# Designing a minibinder against an SCP2 domain-containing protein

The target is an SCP2 domain-containing protein from Candidatus Marsarchaeota group 2, and the sequence shown may be one domain of it.

Target sequence: MFKSCIVNFLDCGVILLSMDSPFEILSELVGKAAQNTRLKEKTKDWNKVFQFRPTDSDPFYLVIKGGEVKLEKGSAPNAVATIIMPAGDMVQLFRGQLDAVQAFFSGKLKVEGNMFEAQSLQSLIEATR

The site is mostly helical, with contributions from a strand and nearby loops. The binder is a helical miniprotein of 72 residues.

Starting binder sequence: SELEEAIREVAGEPSYAKQFFARAVARELRRRGRSLRASKRRIRRYYRMFRRAYGAPSPAMRRLYRLFMRLQ

Predicted structure:
Amino acid sequence: MFKSCIVNFLDCGVILLSMDSPFEILSELVGKAAQNTRLKEKTKDWNKVFQFRPTDSDPFYLVIKGGEVKLEKGSAPNAVATIIMPAGDMVQLFRGQLDAVQAFFSGKLKVEGNMFEAQSLQSLIEATR
Amino acid sequence: SELEEAIREVAGEPSYAKQFFARAVARELRRRGRSLRASKRRIRRYYRMFRRAYGAPSPAMRRLYRLFMRLQ
Repeated sequence: MFKSCIVNFLDCGVILLSMDSPFEILSELVGKAAQNTRLKEKTKDWNKVFQFRPTDSDPFYLVIKGGEVKLEKGSAPNAVATIIMPAGDMVQLFRGQLDAVQAFFSGKLKVEGNMFEAQSLQSLIEATR
Repeated sequence: SELEEAIREVAGEPSYAKQFFARAVARELRRRGRSLRASKRRIRRYYRMFRRAYGAPSPAMRRLYRLFMRLQ
């Protein structure tokens, strides 16, 4: 009885919370990277910013410096590469459900700036999952 | 090796799309948990998509593709 009111609210809330943003998915990966000493060692000499610009939602950027990874909302002035794609596709990319090369050739994924740096980031994300 | 030289040649071209393809081939050479047959299917798909989006592959890119498809 109260179950239908609470369950409907909780079901709607759970559905809304499970509507994933690329920021939230990447935040989960950042948490995993923070506990990965191998990735920290691999990136200990990095000082790089990667901009993400979903075509249909707010931008965010990733700072990888001295083996530490931080995720921030907004736009950064000094990104080495900018990744541009629809937010839904970006979620799939971060989850490994969308192939980055296929997305690039299909036009879903655009990269501005340094392609080698973007591919280095792709490799890091794959290693973190 | 001849394949690694072909990868370097394509990666040196001034086209981001061709460079992206070369790096995709290099990645499949280092892949783990995927059969060579599955890797060939992925590279064949990428090659077709490149042609559709960007037109004729360069001679270097065609050579790279043939060398990868000949792997045993």

On the target, the site includes nonpolar V101, F104, F105, M115 and F116, polar Q102, S106 and Q119, and acidic D99 and E126. Structures and outcomes are computed, not measured, with each edit's effect inferred from a predicted interface. Each mutant is built on, and compared with, the best design so far, called the template. Edits always refer to binder residues.

1. What does Y46H do in binder helix 3, where the tyrosine hydrogen-bonds to target D99 and lies against D99, V101 and Q102? The modelled interaction gets weaker, and the template keeps Y46. The mutant cannot be placed reliably on the target, but histidine is probably too short to reproduce both the hydrogen bond and the packing.

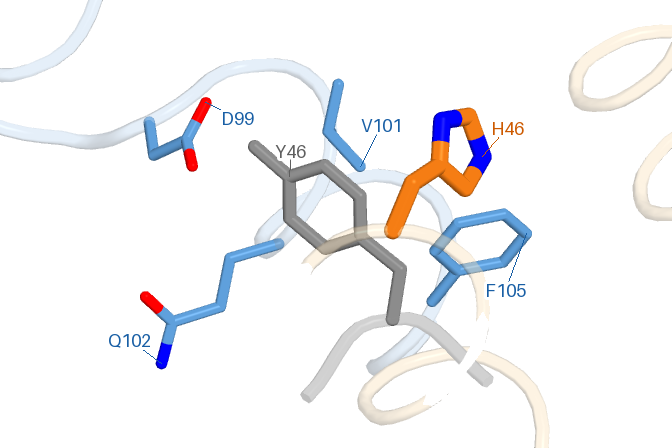
Y46H beside target D99, V101, Q102 and F105, with the old side chain gray, the new one orange and target residues blue. The close-ups each come from a single predicted structure, whose polar contacts are dashed; a bond that most other predictions lack is treated as absent in the text.

2. How does F20L fare, replacing a helix 2 ring that touches target V101, F104 and M115? It makes the modelled interaction much stronger and joins the template. Leucine keeps V101 and F104 and trades M115 for F105, while binder A24 loses its contact with V101. A smaller aliphatic side chain may fit this nonpolar patch better than a rigid ring.

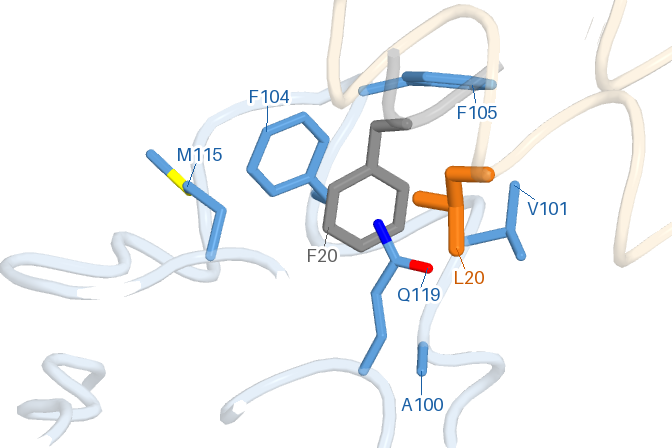
F20L among target V101, F104, F105 and M115.

3. Binder A17 only grazes target F104 and F105, and binder A53 grazes F105, so what follows from A17E/A53E? The modelled interaction becomes much weaker, and both alanines stay. No dependable arrangement of the complex emerges. Carboxylates beside aromatic rings would lose water without gaining a partner, a plausible cost at either position.

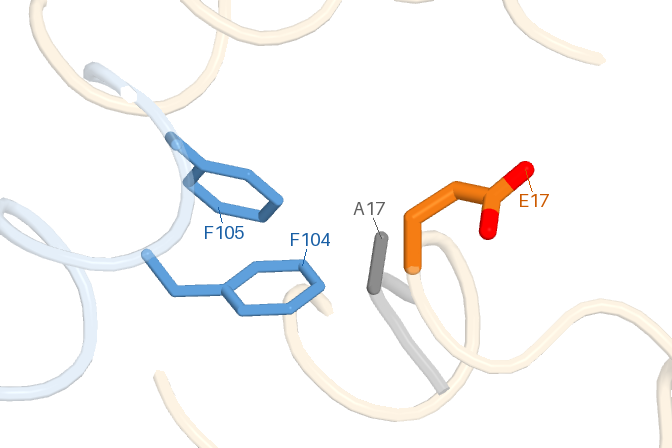
A17E next to target F104 and F105.

4. What happens with R23L/A24I, where the arginine packs and hydrogen-bonds with target Q119 and the alanine scarcely reaches V101? This pair weakens the modelled interaction and is dropped. L23 meets target M115, F116 and Q119, and I24 meets V101. Binder Y16 gains a hydrogen bond to the backbone of target G113, but binder R45 and Y46 stop packing against Q102. Added bulk on helix 2 may shift helix 3, though neither edit is tested alone.

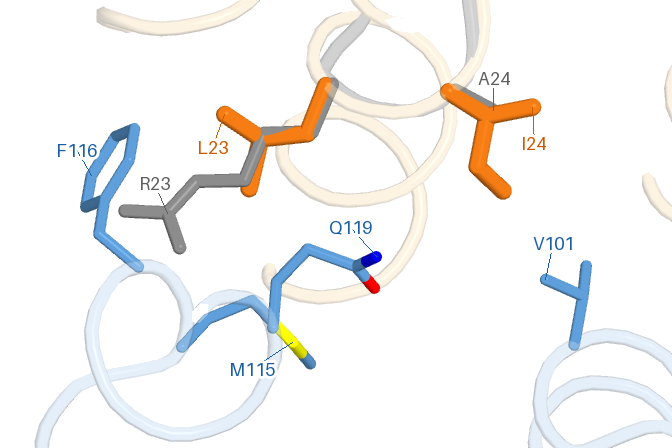
R23L/A24I near target V101, M115, F116 and Q119, with the old binder laid onto the new pose.

5. Binder R42 forms a salt bridge with target D99, while binder Y46 hydrogen-bonds to D99 and also covers V101, Q102 and F105. What does R42N/Y46K do? The modelled interaction is far weaker, so the template stands. The mutant's placement is uncertain. Asparagine has no charge to offer D99 and lysine has no ring for packing, so both could contribute.

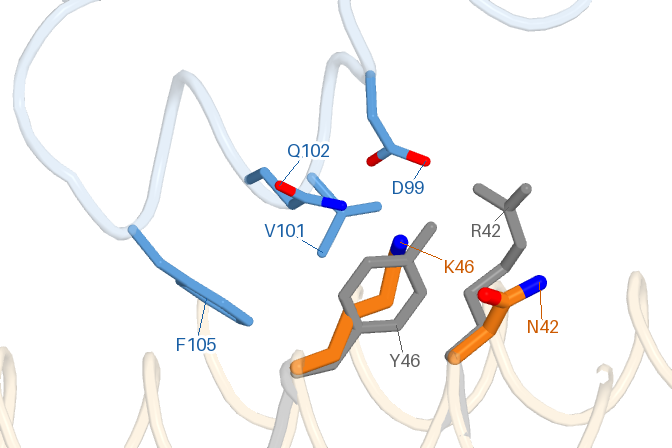
R42N/Y46K laid onto the template's pose, beside target D99, V101, Q102 and F105.

6. What comes of A17L/Q19H, when the alanine brushes target F104 and F105 and the glutamine brushes F116? A much weaker modelled interaction results, and neither edit is kept. There is no trustworthy pose to inspect. Position 17 may lack room for leucine, although the histidine cannot be excluded as a cause.

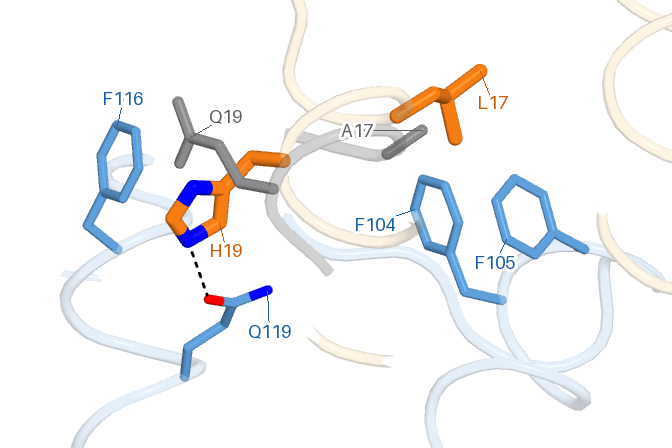
A17L/Q19H near target F104, F105, F116 and Q119.

7. How does A17I/R45T/F50L compare, given that A17 skims target F104 and F105, R45 rests on Q102 and F50 rests on F105? The modelled interaction weakens sharply, leaving the template unchanged. New contacts cannot be assigned with confidence. Every mutant so far that enlarges residue 17 fares badly, which suggests crowding, but each also carries other edits.

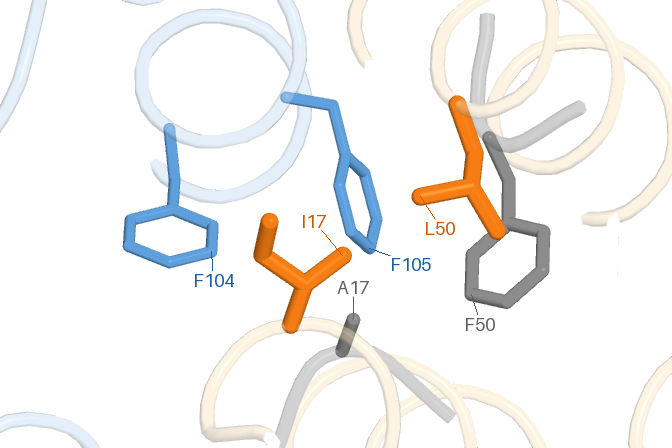
A17I and F50L beside target F104 and F105.

8. Binder Y16 lies against target M115, and binder A53 hardly touches F105. What is the effect of Y16Q/A53R? The modelled interaction grows much stronger, and this mutant becomes the template. Q16 contacts target F104 and M115, while R53 lies along F105 and S106. Glutamine may fit more easily than tyrosine, and arginine's long chain may cover surface beyond alanine's reach, but their contributions cannot be separated.

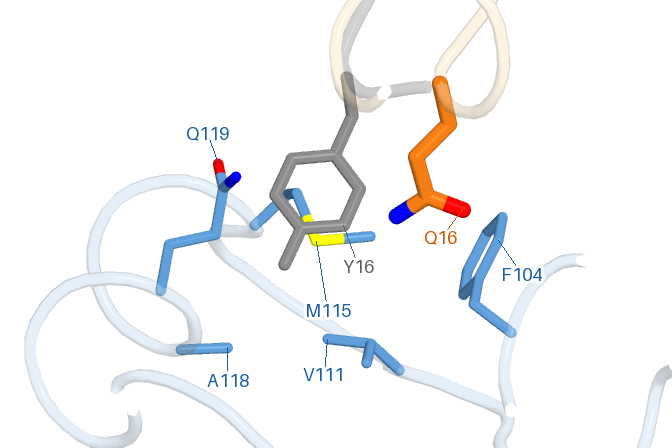
Y16Q among target F104, V111 and M115.

9. What does A17G/R23L/R45L do, where A17 just reaches target F104 and F105, R23 touches F116 and Q119 and hydrogen-bonds to the latter, and R45 touches Q102? It strengthens the modelled interaction, and all three edits are carried forward. G17 remains marginal, and the leucines keep the arginines' packing partners without the hydrogen bond. Binder A11 and Q19 now meet target F116 and binder L20 adds M115, while binder Q16 leaves F104. Less bulk and charge may let the helices settle against this nonpolar surface, though no single edit can claim the gain.

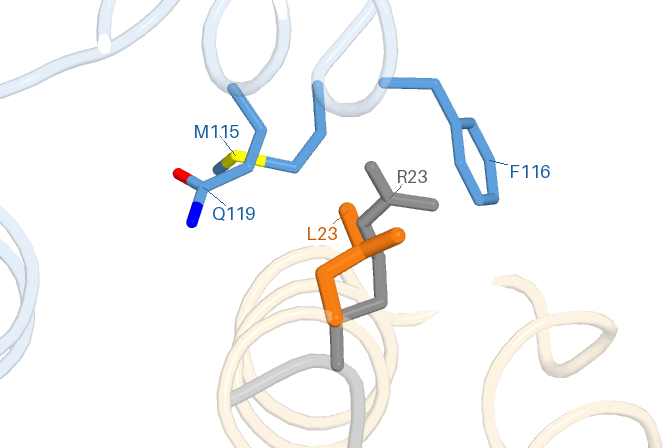
R23L next to target M115, F116 and Q119.

10. Does R32Y matter, in a binder loop with no lasting target contact? The modelled interaction is about the same, and R32 stays. Tyrosine finds no steady partner either, as expected away from the interface. The salt bridge from binder R42 to target D99 disappears, for no reason evident in the contacts.

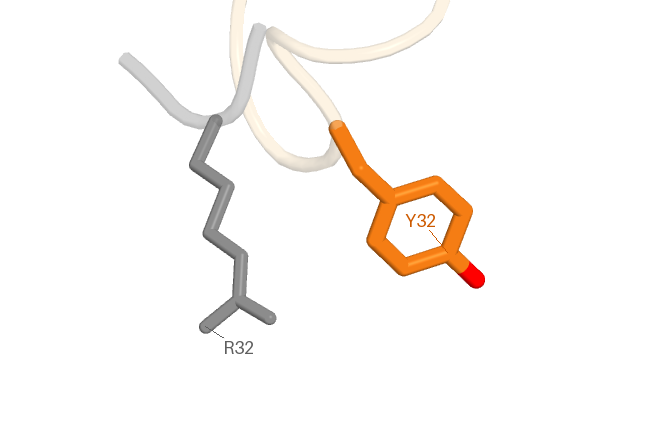
R32Y, with no target residue close enough to be drawn.

11. Binder F50 leans on target F105, so how does F50D turn out? The modelled interaction gets weaker, and the phenylalanine is retained. Aspartate still touches F105, but binder L20 and Y46 lose that ring. Binder R53 also loses a hydrogen bond to the backbone of target F104, although binder Q16 regains contact with F104. A charge here probably unsettles the nonpolar cluster around F105.

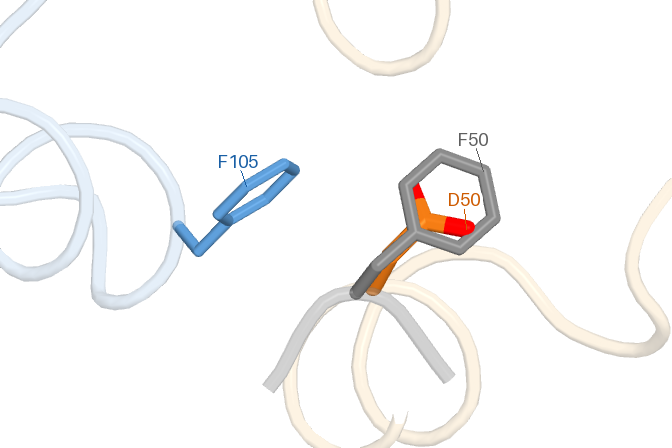
F50D beside target F105.

12. What about Y54F, at another helix 3 ring resting on target F105? The modelled interaction holds roughly steady, so the template keeps Y54. Phenylalanine touches both F104 and F105. The ring appears to supply the useful contact, with little need for the hydroxyl.

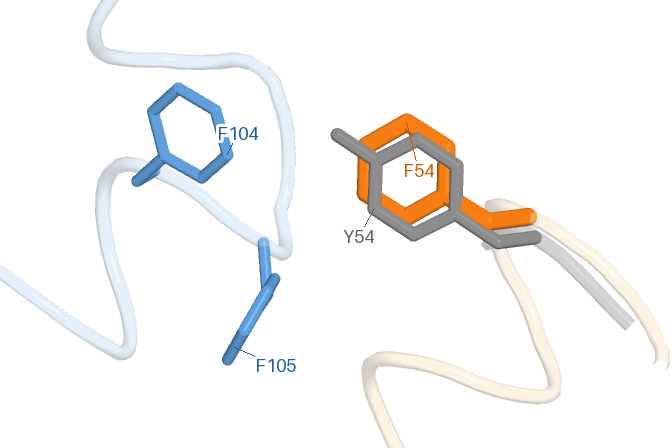
Y54F beside target F104 and F105.

13. Binder L20 sits among target V101, F104, F105 and M115. What does L20V change? The strength of the modelled interaction is essentially unaltered, and leucine remains. Valine keeps the same partners, and binder A24 regains V101. The patch seems to accept either branched aliphatic side chain.

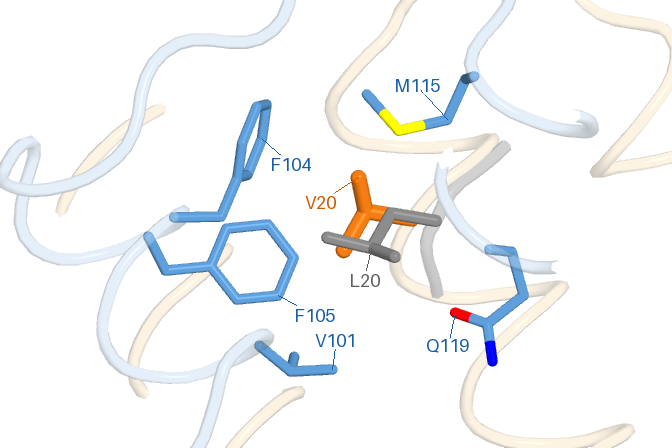
L20V among target V101, F104, F105 and M115.

14. What follows when R27V replaces the helix 2 arginine that forms a salt bridge with target E126? The modelled interaction stays much as it is, as does the template. Valine loses the bridge and only brushes target Q119. That ion pair probably adds little, perhaps because water competes for both charges.

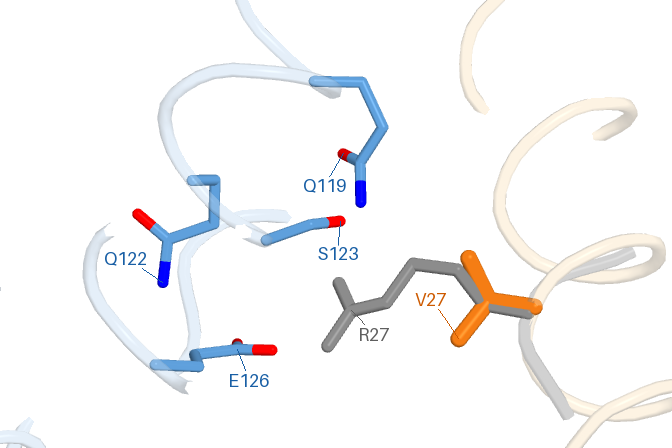
R27V near target Q119, Q122, S123 and E126.

15. Binder Q16 touches target M115 and hydrogen-bonds to the V111 backbone, binder F21 grazes F105, and binder Y46 hydrogen-bonds to D99 amid its packing. How does Q16I/F21W/Y46F fare? The modelled interaction is much weaker, and the edits are discarded. I16 touches target F104, V111 and M115, W21 stays marginal, and F46 keeps V101, Q102 and F105 but loses D99. Binder Q19 also leaves target F116. The lost hydrogen bonds are a likely cause, though tryptophan's bulk may contribute.

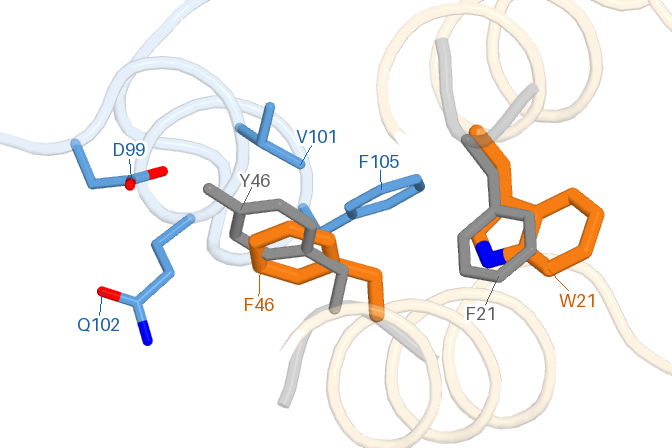
Y46F and F21W near target D99, V101, Q102 and F105.

16. What does M49H do, where the methionine stretches across target Q102, F105 and S106? It weakens the modelled interaction, so M49 stays. Histidine reaches only F105, and binder L45 loses Q102 as well. A flexible chain probably follows this target helix better than a short, polar ring.

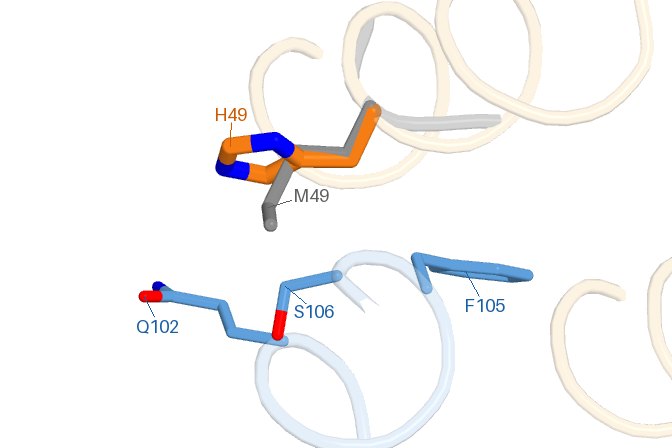
M49H beside target Q102, F105 and S106.

17. Binder L23 contacts target F116 and Q119, binder R42 pairs with D99, and binder L45 contacts Q102. What comes of L23R/R42Y/L45Y? The modelled interaction becomes far weaker, and none of the edits is adopted. No reliable pose is available. Arginine at 23 is tolerated in earlier templates, so the lost charge at 42 or the new rings may matter more, but the edits are not separated.

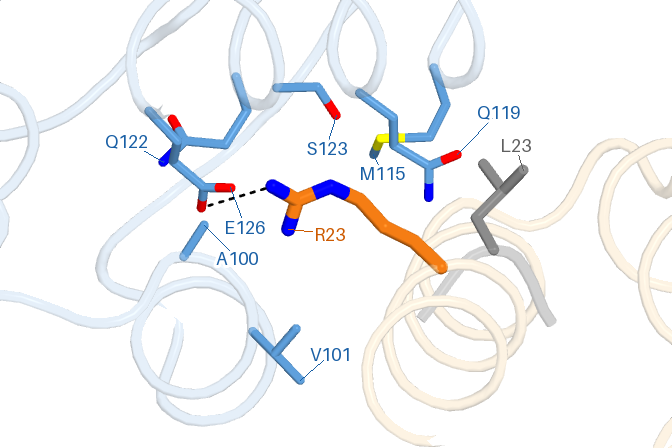
L23R near target V101, M115, Q119 and E126.

18. How does R42H/L45Y compare, altering the same salt bridge to target D99 and the same contact with Q102? The modelled interaction is weaker than the template's, and the pair is set aside. H42 has no steady partner, Y45 still touches Q102, and binder Y46 loses target F105. The missing bridge may contribute, but mutant 10 loses it without penalty, so disturbed packing on helix 3 is also plausible.

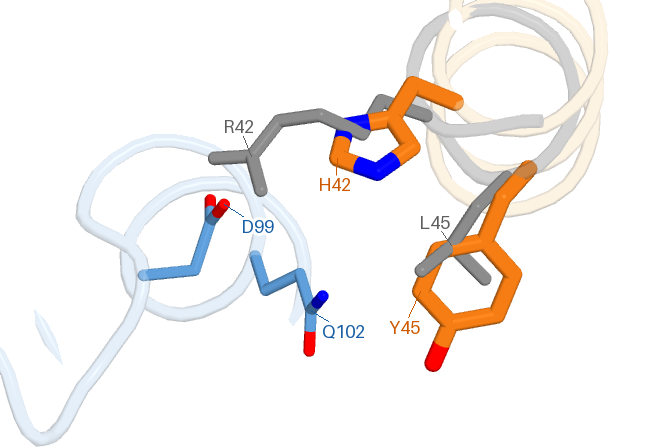
R42H/L45Y beside target D99 and Q102.

The best design overall is mutant 9, which carries Y16Q/A17G/F20L/R23L/R45L/A53R. Its modelled interaction is much stronger than that of the starting binder, and its interface is predicted with confidence.

Final binder sequence: SELEEAIREVAGEPSQGKQLFALAVARELRRRGRSLRASKRRIRLYYRMFRRRYGAPSPAMRRLYRLFMRLQ

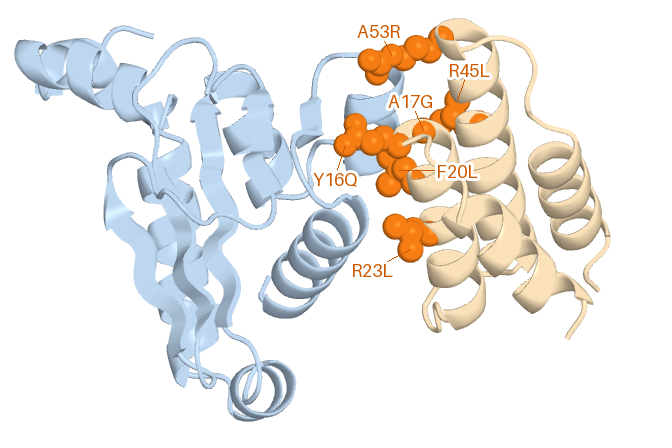
The whole final complex, with the target pale blue, the binder pale orange and the side chains that differ from the start as orange spheres.

The predictions favor a binder that covers target V101, F104, F105, M115 and F116 with closely fitting, largely nonpolar side chains. On binder helix 2, position 20 gives the clearest lesson: leucine does much better than phenylalanine, and valine serves about as well as leucine. Glutamine at 16, glycine at 17 and leucine at 23 are also favored, although only as parts of combined edits.

On binder helix 3, the predictions favor tyrosine at 46, which both packs and hydrogen-bonds to target D99, flexible methionine at 49, and phenylalanine at 50 against target F105. Arginines at 42 and 53 and leucine at 45 have support only from combinations. Either tyrosine or phenylalanine suits position 54, and binder positions 27 and 32 tolerate the replacements tried.

The predictions argue against histidine at binder position 46 or 49 and against acidic side chains near target F105. With less certainty, they also discourage enlarging binder residue 17, placing rings at 42 and 45, and giving up the hydrogen bonds to target D99 and the V111 backbone for nonpolar contact alone.